# Substitutions in a minibinder against a bacterial PIN family toxin

The target is a putative toxin-antitoxin system toxin component of the PIN family, from bacteria.

Target sequence: MKIFFDTNVVVSAIITRGFSFDVIKDSIYKHEVFYTAYLLKEVQKVLSTKFPVSDKTIKNAVSLLKKYFIEGKTSPTIDKICRDPDDNQILADAVANEIEILITADKDLLVFKKYKGITIILPKDYWKL

Starting binder sequence: MHEELKRLLRQNGENPGDRELRSRVRAEVFSIGRRDPSQFPTLKRIAEMFIARFPQVAFDLEMMLQDLEEELESR

The predicted pose of the binder on its target:
């Protein structure tokens, strides 16, 4: 399946090496996991501004994401359906890359359940696929 | 050499969801590298053998190796 993770799920995986990390680790083996330039930019921004991690740690994490994830396209077209512009860009990127499953803990995204053929689920619901 | 590490890596690859095994692998690798930083190339080569055999732990093992390398370079 084509899978996309939102920024905060990826950041949580890198920082905690916990539940979100286990989901990502399994998904890159069993499925096709995508990244976009926008996603990577947001992940780097959050890691550098909100966590006490070195620039080298950030660069290394991004390098591994690029190695194990499939490069997708950042969408130039964004529907404004959420208040948060970041949520709108994530949805637009998911549509542009024909994503089947969007994994997020963001209630603003989860409320849609399905959006343009994309099923939106919590990380814990990954194991039900 | 490093037969205990190889045994732990095999167990981790056969049980990729077991967080205790992941922790034991990490502890052994870091213990070896902290005691003797010159072992890092050997630790990397050993881990890469298991990455090829057990793709389910590849992402985990590579991130672990990067963490150790950064720690050793910061000394």
């Amino acid at each position: 399946m084509k899978i996309f993770f939102d920024t905060n799920v990826v950041v949580s995986a890198i920082i905690t090496r916990g539940f979100s990390f286990d989901v990502i680790k399994d998904s890159i083996y069993k499925h096709e996991v995508f990244y976009t330039a926008y996603l990577l930019k947001e992940v780097q921004k959050v890691l550098s501004t909100k966590f006490p991690v070195s620039d080298k740690t950030i660069k290394n994490a991004v390098s591994l994401l690029k190695k194990y994830f499939i490069e997708g396209k950042t969408s130039p077209t964004i529907d404004k359906i959420c208040r948060d512009p970041d949520d709108n860009q994530i949805l637009a990127d998911a549509v542009a890359n024909e994503i089947e499953i969007l994994i997020t803990a963001d209630k603003d995204l989860l409320v849609f359940k399905k959006y343009k053929g994309i099923t939106i689920i919590l990380p814990k619901d990954y194991w039900k696929l | 050499m490093h037969e205990e590490l190889k045994r732990l890596l095999r167990q981790n690859g056969e049980n990729p969801g077991d967080r205790e095994l992941r922790s034991r692998v990490r502890a052994e690798v870091f213990s070896i590298g902290r005691r003797d930083p010159s072992q890092f190339p050997t630790l990397k080569r050993i881990a890469e053998m298991f990455i090829a055999r057990f793709p389910q732990v590849a992402f985990d093992l590579e991130m672990m190796l990067q963490d150790l390398e950064e720690e050793l370079e910061s000394r």

All structures here are computed rather than measured, as is every verdict on whether a substitution strengthens binding, weakens it or leaves it alone.

Step 1. With tyrosine in place of the binder's Gln56 and leucine in place of Ala58, predicted affinity falls sharply. In the starting design these helix 4 residues rest against the target's Tyr29 and Tyr68, respectively. The variant cannot be placed reliably on the target. Both new side chains are larger, so crowding is plausible, though either could be responsible.

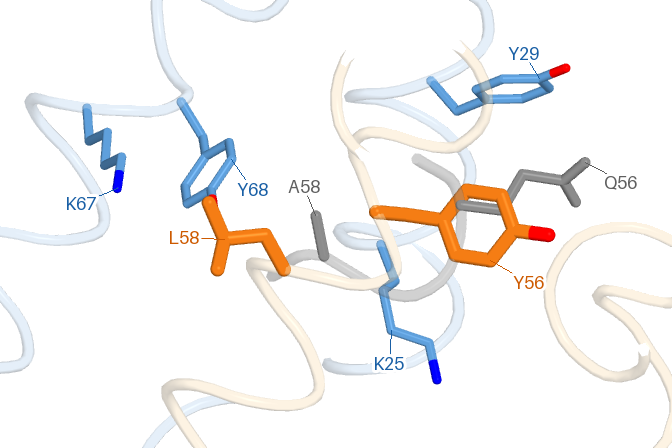
Tyrosine for Gln56 and leucine for Ala58 near target Lys25, Tyr29, Lys67 and Tyr68, with old side chains gray, new ones orange and target residues blue. These views use one predicted model apiece and draw its polar contacts as dashes; only those that persist from model to model count as bonds in the text.

Step 2. Isoleucine in place of Val25, serine in place of Ala52 and phenylalanine in place of Met63 are together predicted to be beneficial, and all are carried into the baseline, the best design so far. Binder positions 25 and 52 make no lasting target contact before or after. In helix 4, Phe63 keeps methionine's contacts with target Arg17, Phe21 and Leu64 and adds Ala61, while the binder's Phe59 trades Leu64 for Lys25. A rigid ring may fill this largely nonpolar site better, but its effect is not isolated.

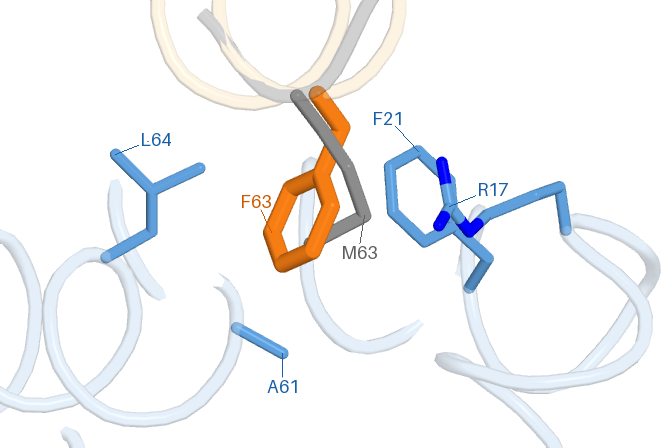
Phenylalanine for Met63, with target Arg17, Phe21, Ala61 and Leu64.

Step 3. A variant with asparagine in place of Arg22, tyrosine in place of Phe59 and tyrosine in place of Asp67 is far inferior by the score. Asn22, in helix 2, gives up arginine's salt bridge to target Asp22, and Tyr67 loses the bridge to target Arg17 without finding another partner. Tyr59 keeps most of phenylalanine's packing and adds a backbone hydrogen bond with target Tyr68. The lost charge pairs may matter, even though the binder's Asp60 now reaches Arg17.

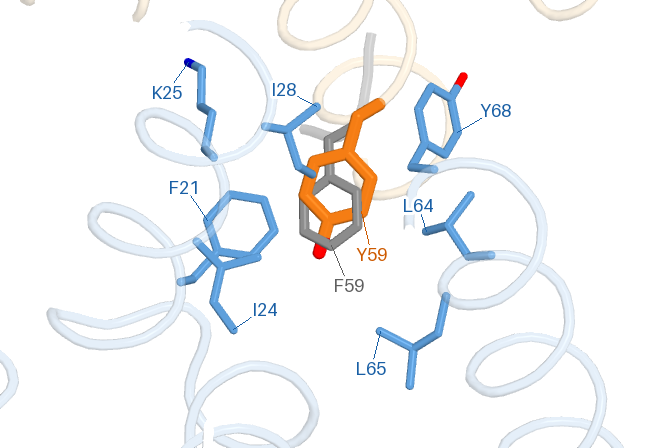
Tyrosine for Phe59, with target Phe21, Ile24, Lys25, Ile28, Leu64, Leu65 and Tyr68.

Step 4. Valine in place of Asp60, lysine in place of Glu62 and glutamine in place of Glu70 are predicted to be strongly deleterious, and no dependable complex emerges. In the baseline, Asp60 pairs with target Lys25, Glu62 pairs with Lys67, and Glu70 hydrogen bonds to Thr57 and Asn60. Removing these acids and adding a lysine probably suits this lysine-rich surface poorly.

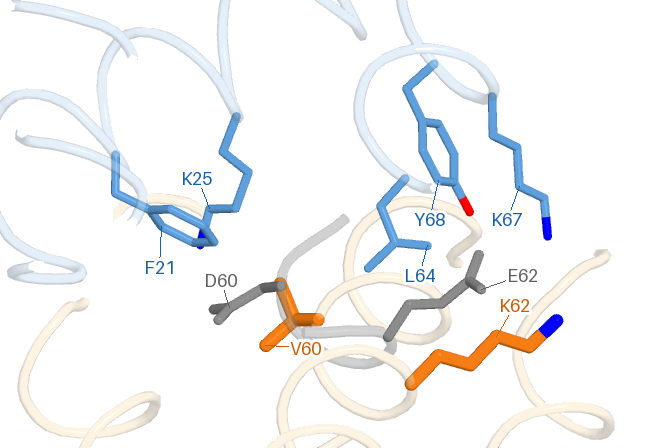
Lysine for Glu62 and valine for Asp60, superposed on the baseline's pose, with target Phe21, Lys25, Leu64, Lys67 and Tyr68.

Step 5. Glutamine in place of Glu70, now alone, leaves predicted affinity about the same, and the baseline stands. The amide still packs against and hydrogen bonds to target Thr57, though the bond to Asn60 goes. Charge seems dispensable here, which points to the other substitutions as the trouble in step 4.

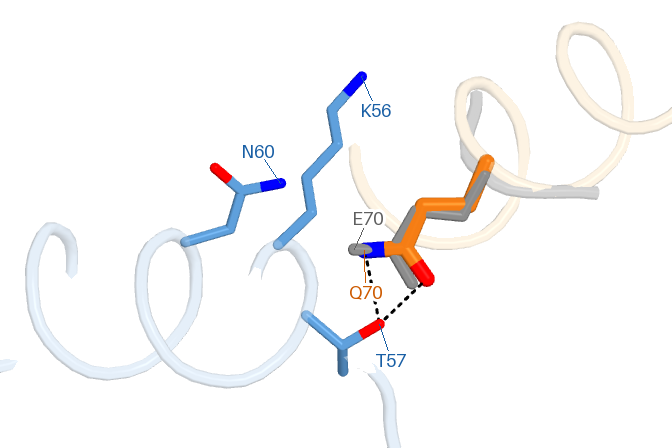
Glutamine for Glu70, with target Lys56, Thr57 and Asn60.

Step 6. Isoleucine in place of Gln56 and glutamate in place of Asp67 bring a steep fall in predicted affinity. The original residues touch target Tyr29 and form a salt bridge with Arg17, respectively, but the variant has no trustworthy pose to compare. Isoleucine's branching or glutamate's extra length could be at fault.

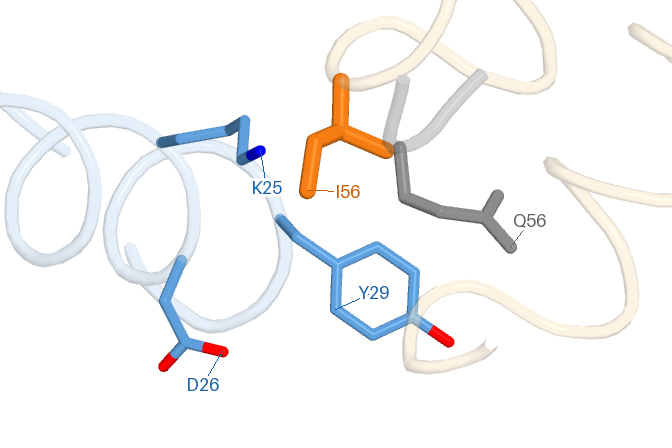
Isoleucine for Gln56, with target Lys25, Asp26 and Tyr29.

Step 7. Serine in place of Asp60 is predicted to be neutral and is not kept. It still touches target Phe21 but loses both the packing and the salt bridge with Lys25. That bridge apparently contributes little, as is common for charge pairs that compete with water.

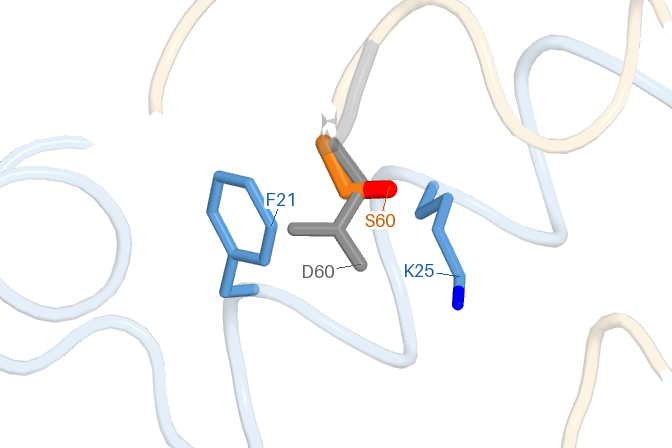
Serine for Asp60, with target Phe21 and Lys25.

Step 8. With valine in place of Phe63, the design is inferior by the score. Valine still meets target Arg17 and Phe21 but no longer reaches Ala61 or Leu64, and the binder's Glu62 also loses Leu64. Nonpolar character alone seems insufficient: the side chain probably has to span the site.

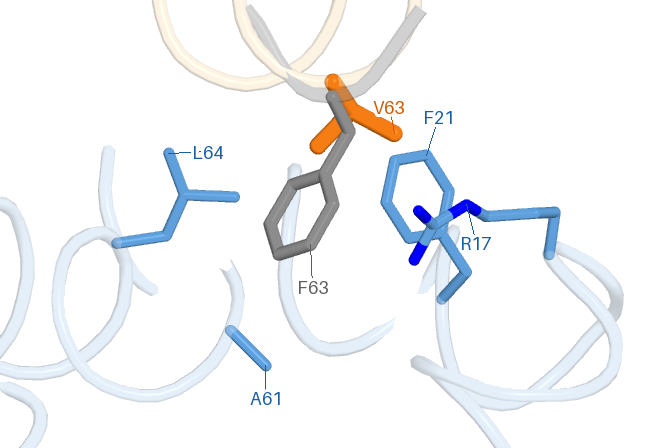
Valine for Phe63, with target Arg17, Phe21, Ala61 and Leu64.

Step 9. Glutamate in place of Phe63 is predicted to be severely deleterious, with no credible bound arrangement. Although target Arg17 is nearby, the ring also lay against Phe21, Ala61 and Leu64. A carboxylate there would likely shed its water without enough compensation.

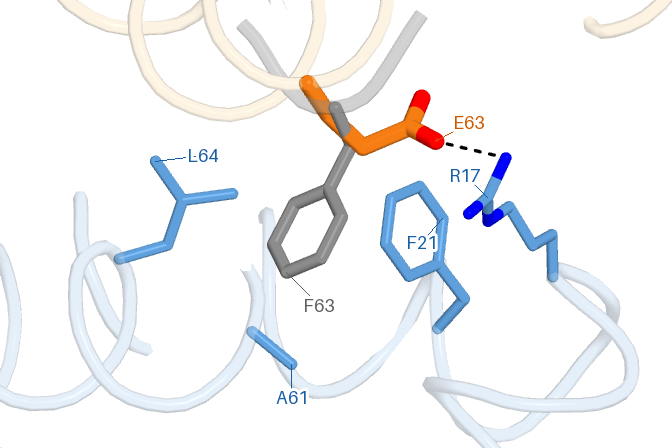
Glutamate for Phe63, with target Arg17, Phe21, Ala61 and Leu64.

Step 10. When serine goes in place of Asp67, predicted affinity falls. The salt bridge to target Arg17 becomes a plain hydrogen bond, and the binder's Gln66 loses its bond to the backbone of target Asn60. Unlike the acid at position 60, this one appears to contribute through its charge.

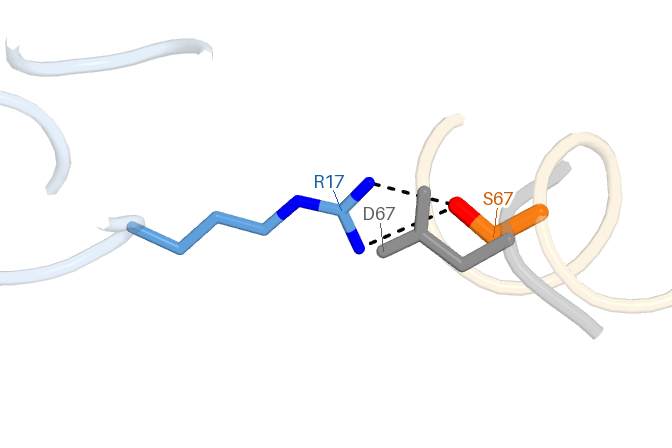
Serine for Asp67, with target Arg17.

Step 11. Tyrosine in place of Arg22 and aspartate in place of Phe63 give a design far inferior by the score, whose position on the target is uncertain. The substitutions remove the partner of target Asp22 and the ring against Phe21, Ala61 and Leu64. Given step 9, the acid at position 63 could be enough to explain this.

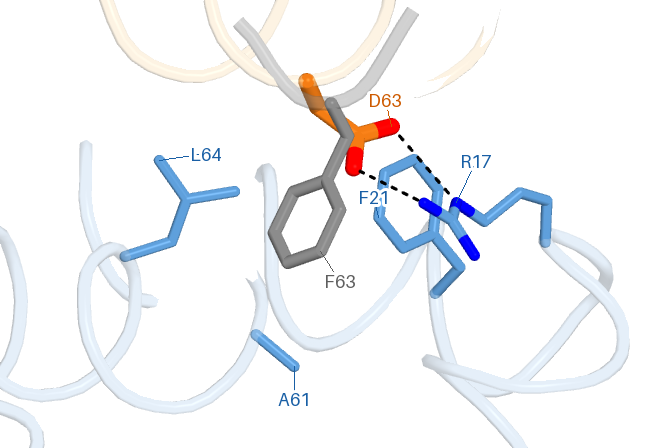
Aspartate for Phe63, with target Arg17, Phe21, Ala61 and Leu64.

Step 12. Arginine in place of Phe59, aspartate in place of Glu62 and glutamine in place of Glu70 lower predicted affinity greatly, and the model finds no convincing pose. Baseline Phe59 nestles among target Phe21, Ile24, Lys25, Ile28, Leu65 and Tyr68, a mostly hydrophobic pocket ill suited to a positive charge. Gln70 is harmless alone, so arginine is the leading suspect, although the shorter Asp62 might also upset the contacts with target Lys67 and Tyr68.

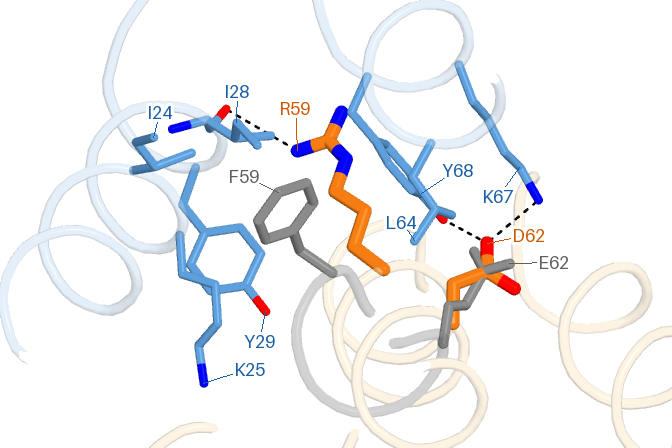
Arginine for Phe59 and aspartate for Glu62, with target Ile24, Lys25, Ile28, Tyr29, Leu64, Lys67 and Tyr68.

Step 13. Alanine in place of Glu62 and serine in place of Glu70 make the design superior by the score, and both join the baseline. Ala62 keeps only target Leu64, giving up Lys67 and Tyr68, while Ser70 just grazes Thr57. Other binder residues step in: Glu48 pairs with Lys67, Ile51 packs against Tyr68, and Pro55 reaches Ile28. Smaller side chains may let helix 3 settle closer, apparently outweighing losses that include the bridge from binder Arg22 to target Asp22.

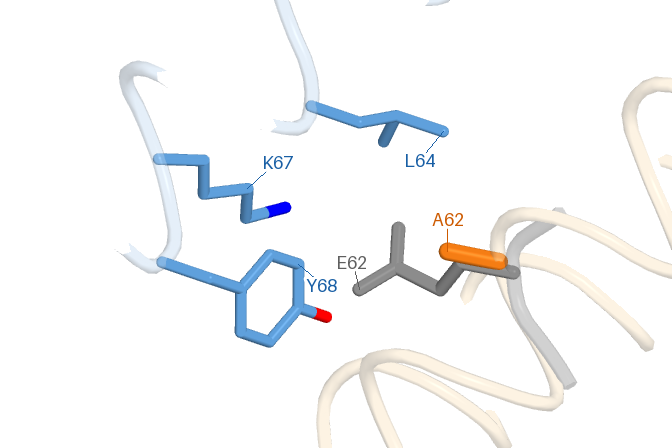
Alanine for Glu62, with target Leu64, Lys67 and Tyr68.

Step 14. Glutamate in place of Asp60 makes no appreciable difference to predicted affinity, so aspartate stays. The longer acid keeps the bridge to target Lys25 and restores a contact with Phe21 lost in step 13, and binder Arg22 regains target Asp22. As with serine, position 60 seems tolerant of a polar replacement.

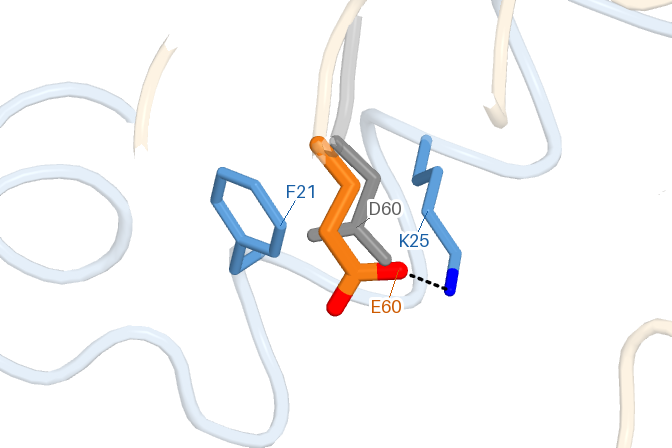
Glutamate for Asp60, with target Phe21 and Lys25.

Step 15. With aspartate in place of Glu48, predicted affinity rises, and the variant becomes the baseline. Either acid at this helix 3 position forms a salt bridge with target Lys67, so the local contact does not explain the gain. Farther away, binder Phe63 reaches target Ile14, and Gln66 gains packing with Thr57 and a hydrogen bond to the backbone of Ala61. The shorter acid may seat the whole binder a little differently.

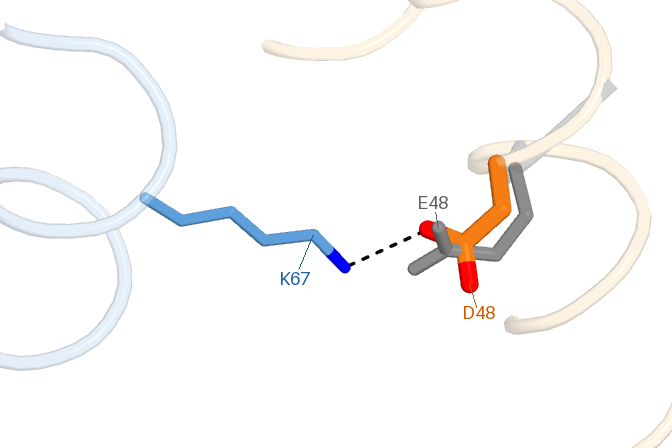
Aspartate for Glu48, with target Lys67.

Step 16. Histidine in place of Arg53, aspartate in place of Phe59 and threonine in place of Asp60 are predicted to be highly deleterious, leaving no reliable pose. Arg53 only brushes target Tyr29, and Asp60's bridge to Lys25 has looked expendable. The likeliest cause is a short, charged side chain in the hydrophobic pocket that Phe59 fills.

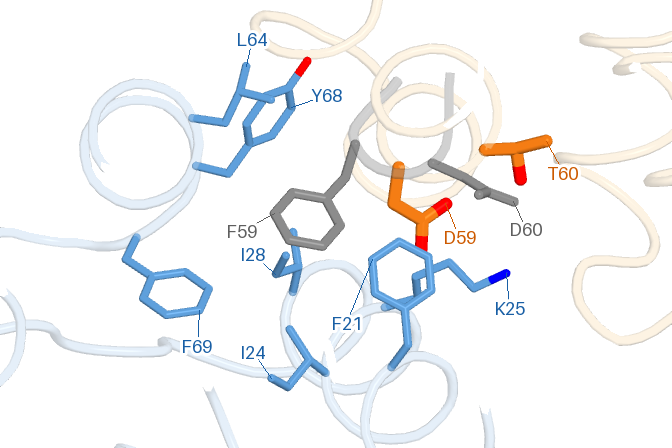
Aspartate for Phe59 and threonine for Asp60, superposed on the baseline's pose, with target Phe21, Ile24, Lys25, Ile28, Leu64, Tyr68 and Phe69.

Step 17. Tyrosine in place of Gln56, tryptophan in place of Phe63 and asparagine in place of Glu69 yield a markedly inferior design by the score. Trp63 keeps all of phenylalanine's contacts, but Tyr56 loses target Lys25 while retaining Tyr29, and Asn69 gives up a salt bridge to target Lys56. Binder Pro55, Phe59 and Gln66 each lose some packing too. The larger rings may hold helix 4 slightly off the surface, though their effects cannot be separated from the lost charge.

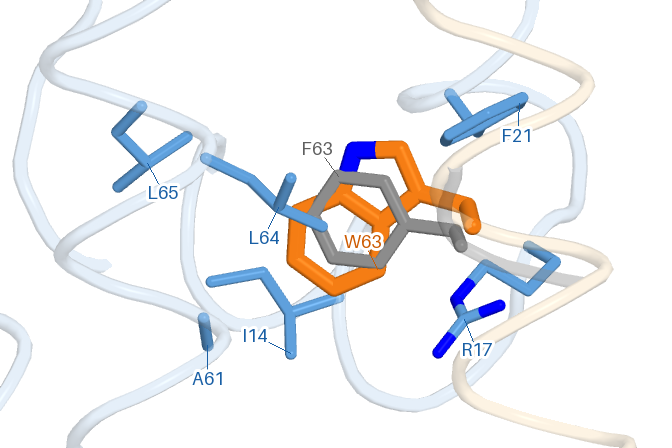
Tryptophan for Phe63, with target Ile14, Arg17, Phe21, Ala61, Leu64 and Leu65.

Step 18. Predicted affinity drops heavily with aspartate in place of both Gln56 and Phe59, and the binding mode is unresolved. Glutamine lay against target Lys25 and Tyr29, and an acid there would be near target Asp26. As in step 16, losing the ring from the pocket around target Ile24 and Ile28 probably matters more.

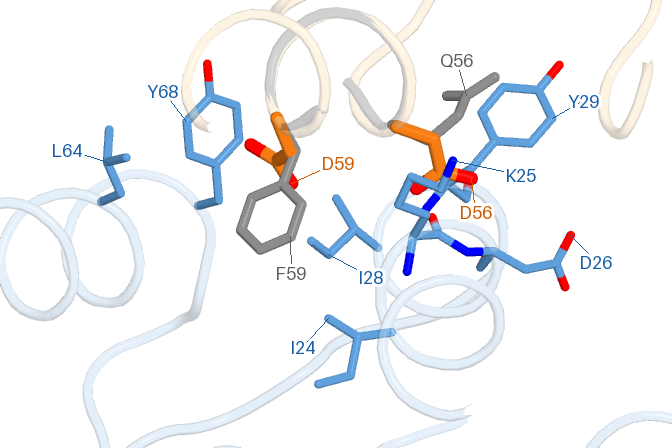
Aspartate for both Phe59 and Gln56, superposed on the baseline's pose, with target Ile24, Lys25, Asp26, Ile28, Tyr29, Leu64 and Tyr68.

Step 19. Tryptophan in place of Asp67 is predicted to be strongly deleterious. The indole packs against target Ile14, Arg17, Val53 and Thr57 and hydrogen bonds to the backbone of Ile14. However, the salt bridge to Arg17 disappears, binder Phe63 loses its contacts with that arginine, and Phe59 loses Leu65. The added packing seems a poor exchange for the charge pair and the neighbouring contacts.

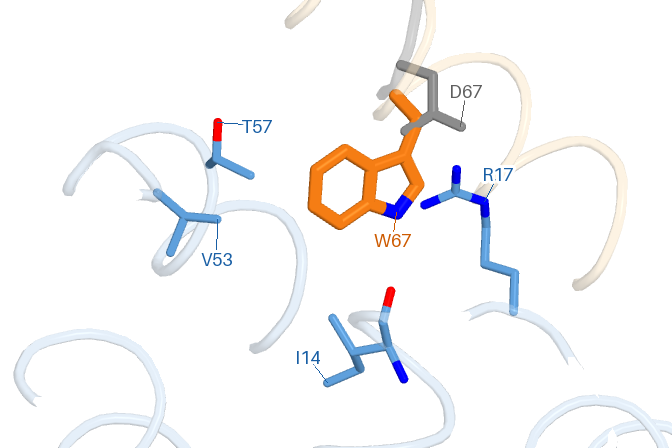
Tryptophan for Asp67, with target Ile14, Arg17, Val53 and Thr57.

The best design overall is the one from step 15, which carries Ile25, Asp48, Ser52, Ala62, Phe63 and Ser70. It is far superior to the start by the score, and its interface is predicted with confidence.

Final binder sequence: MHEELKRLLRQNGENPGDRELRSRIRAEVFSIGRRDPSQFPTLKRIADMFISRFPQVAFDLAFMLQDLESELESR

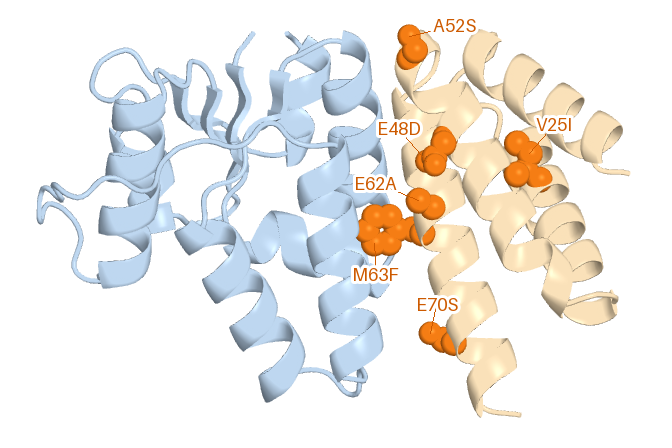
The final complex, with the target pale blue, the binder pale orange and side chains that differ from the start as orange spheres.

The predictions favor a binder that presents phenylalanines at positions 59 and 63 of helix 4. Phe59 fills the pocket around target Phe21, Ile24, Ile28, Leu65 and Tyr68, while Phe63 spans Ile14, Arg17, Phe21, Ala61 and Leu64. Every variant with a charge at either position fares very poorly, and valine appears too small at 63. Tyrosine at 59 and tryptophan at 63 occur only in unfavorable combinations, so their own effects remain open.

Around this core, the predictions favor aspartate at binder position 67, facing target Arg17, and at 48, facing Lys67. Serine and tryptophan at 67 are to be avoided. The small pair Ala62 and Ser70 is preferred to the original glutamates, whereas position 60 accepts aspartate, glutamate or serine. Gln56, Ala58 and Glu69 are best left alone, since every variant that alters them scores far lower, although none is tested singly. Extra bulk deserves caution even when it adds contacts, particularly if it disturbs the phenylalanines or the pairing with target Arg17.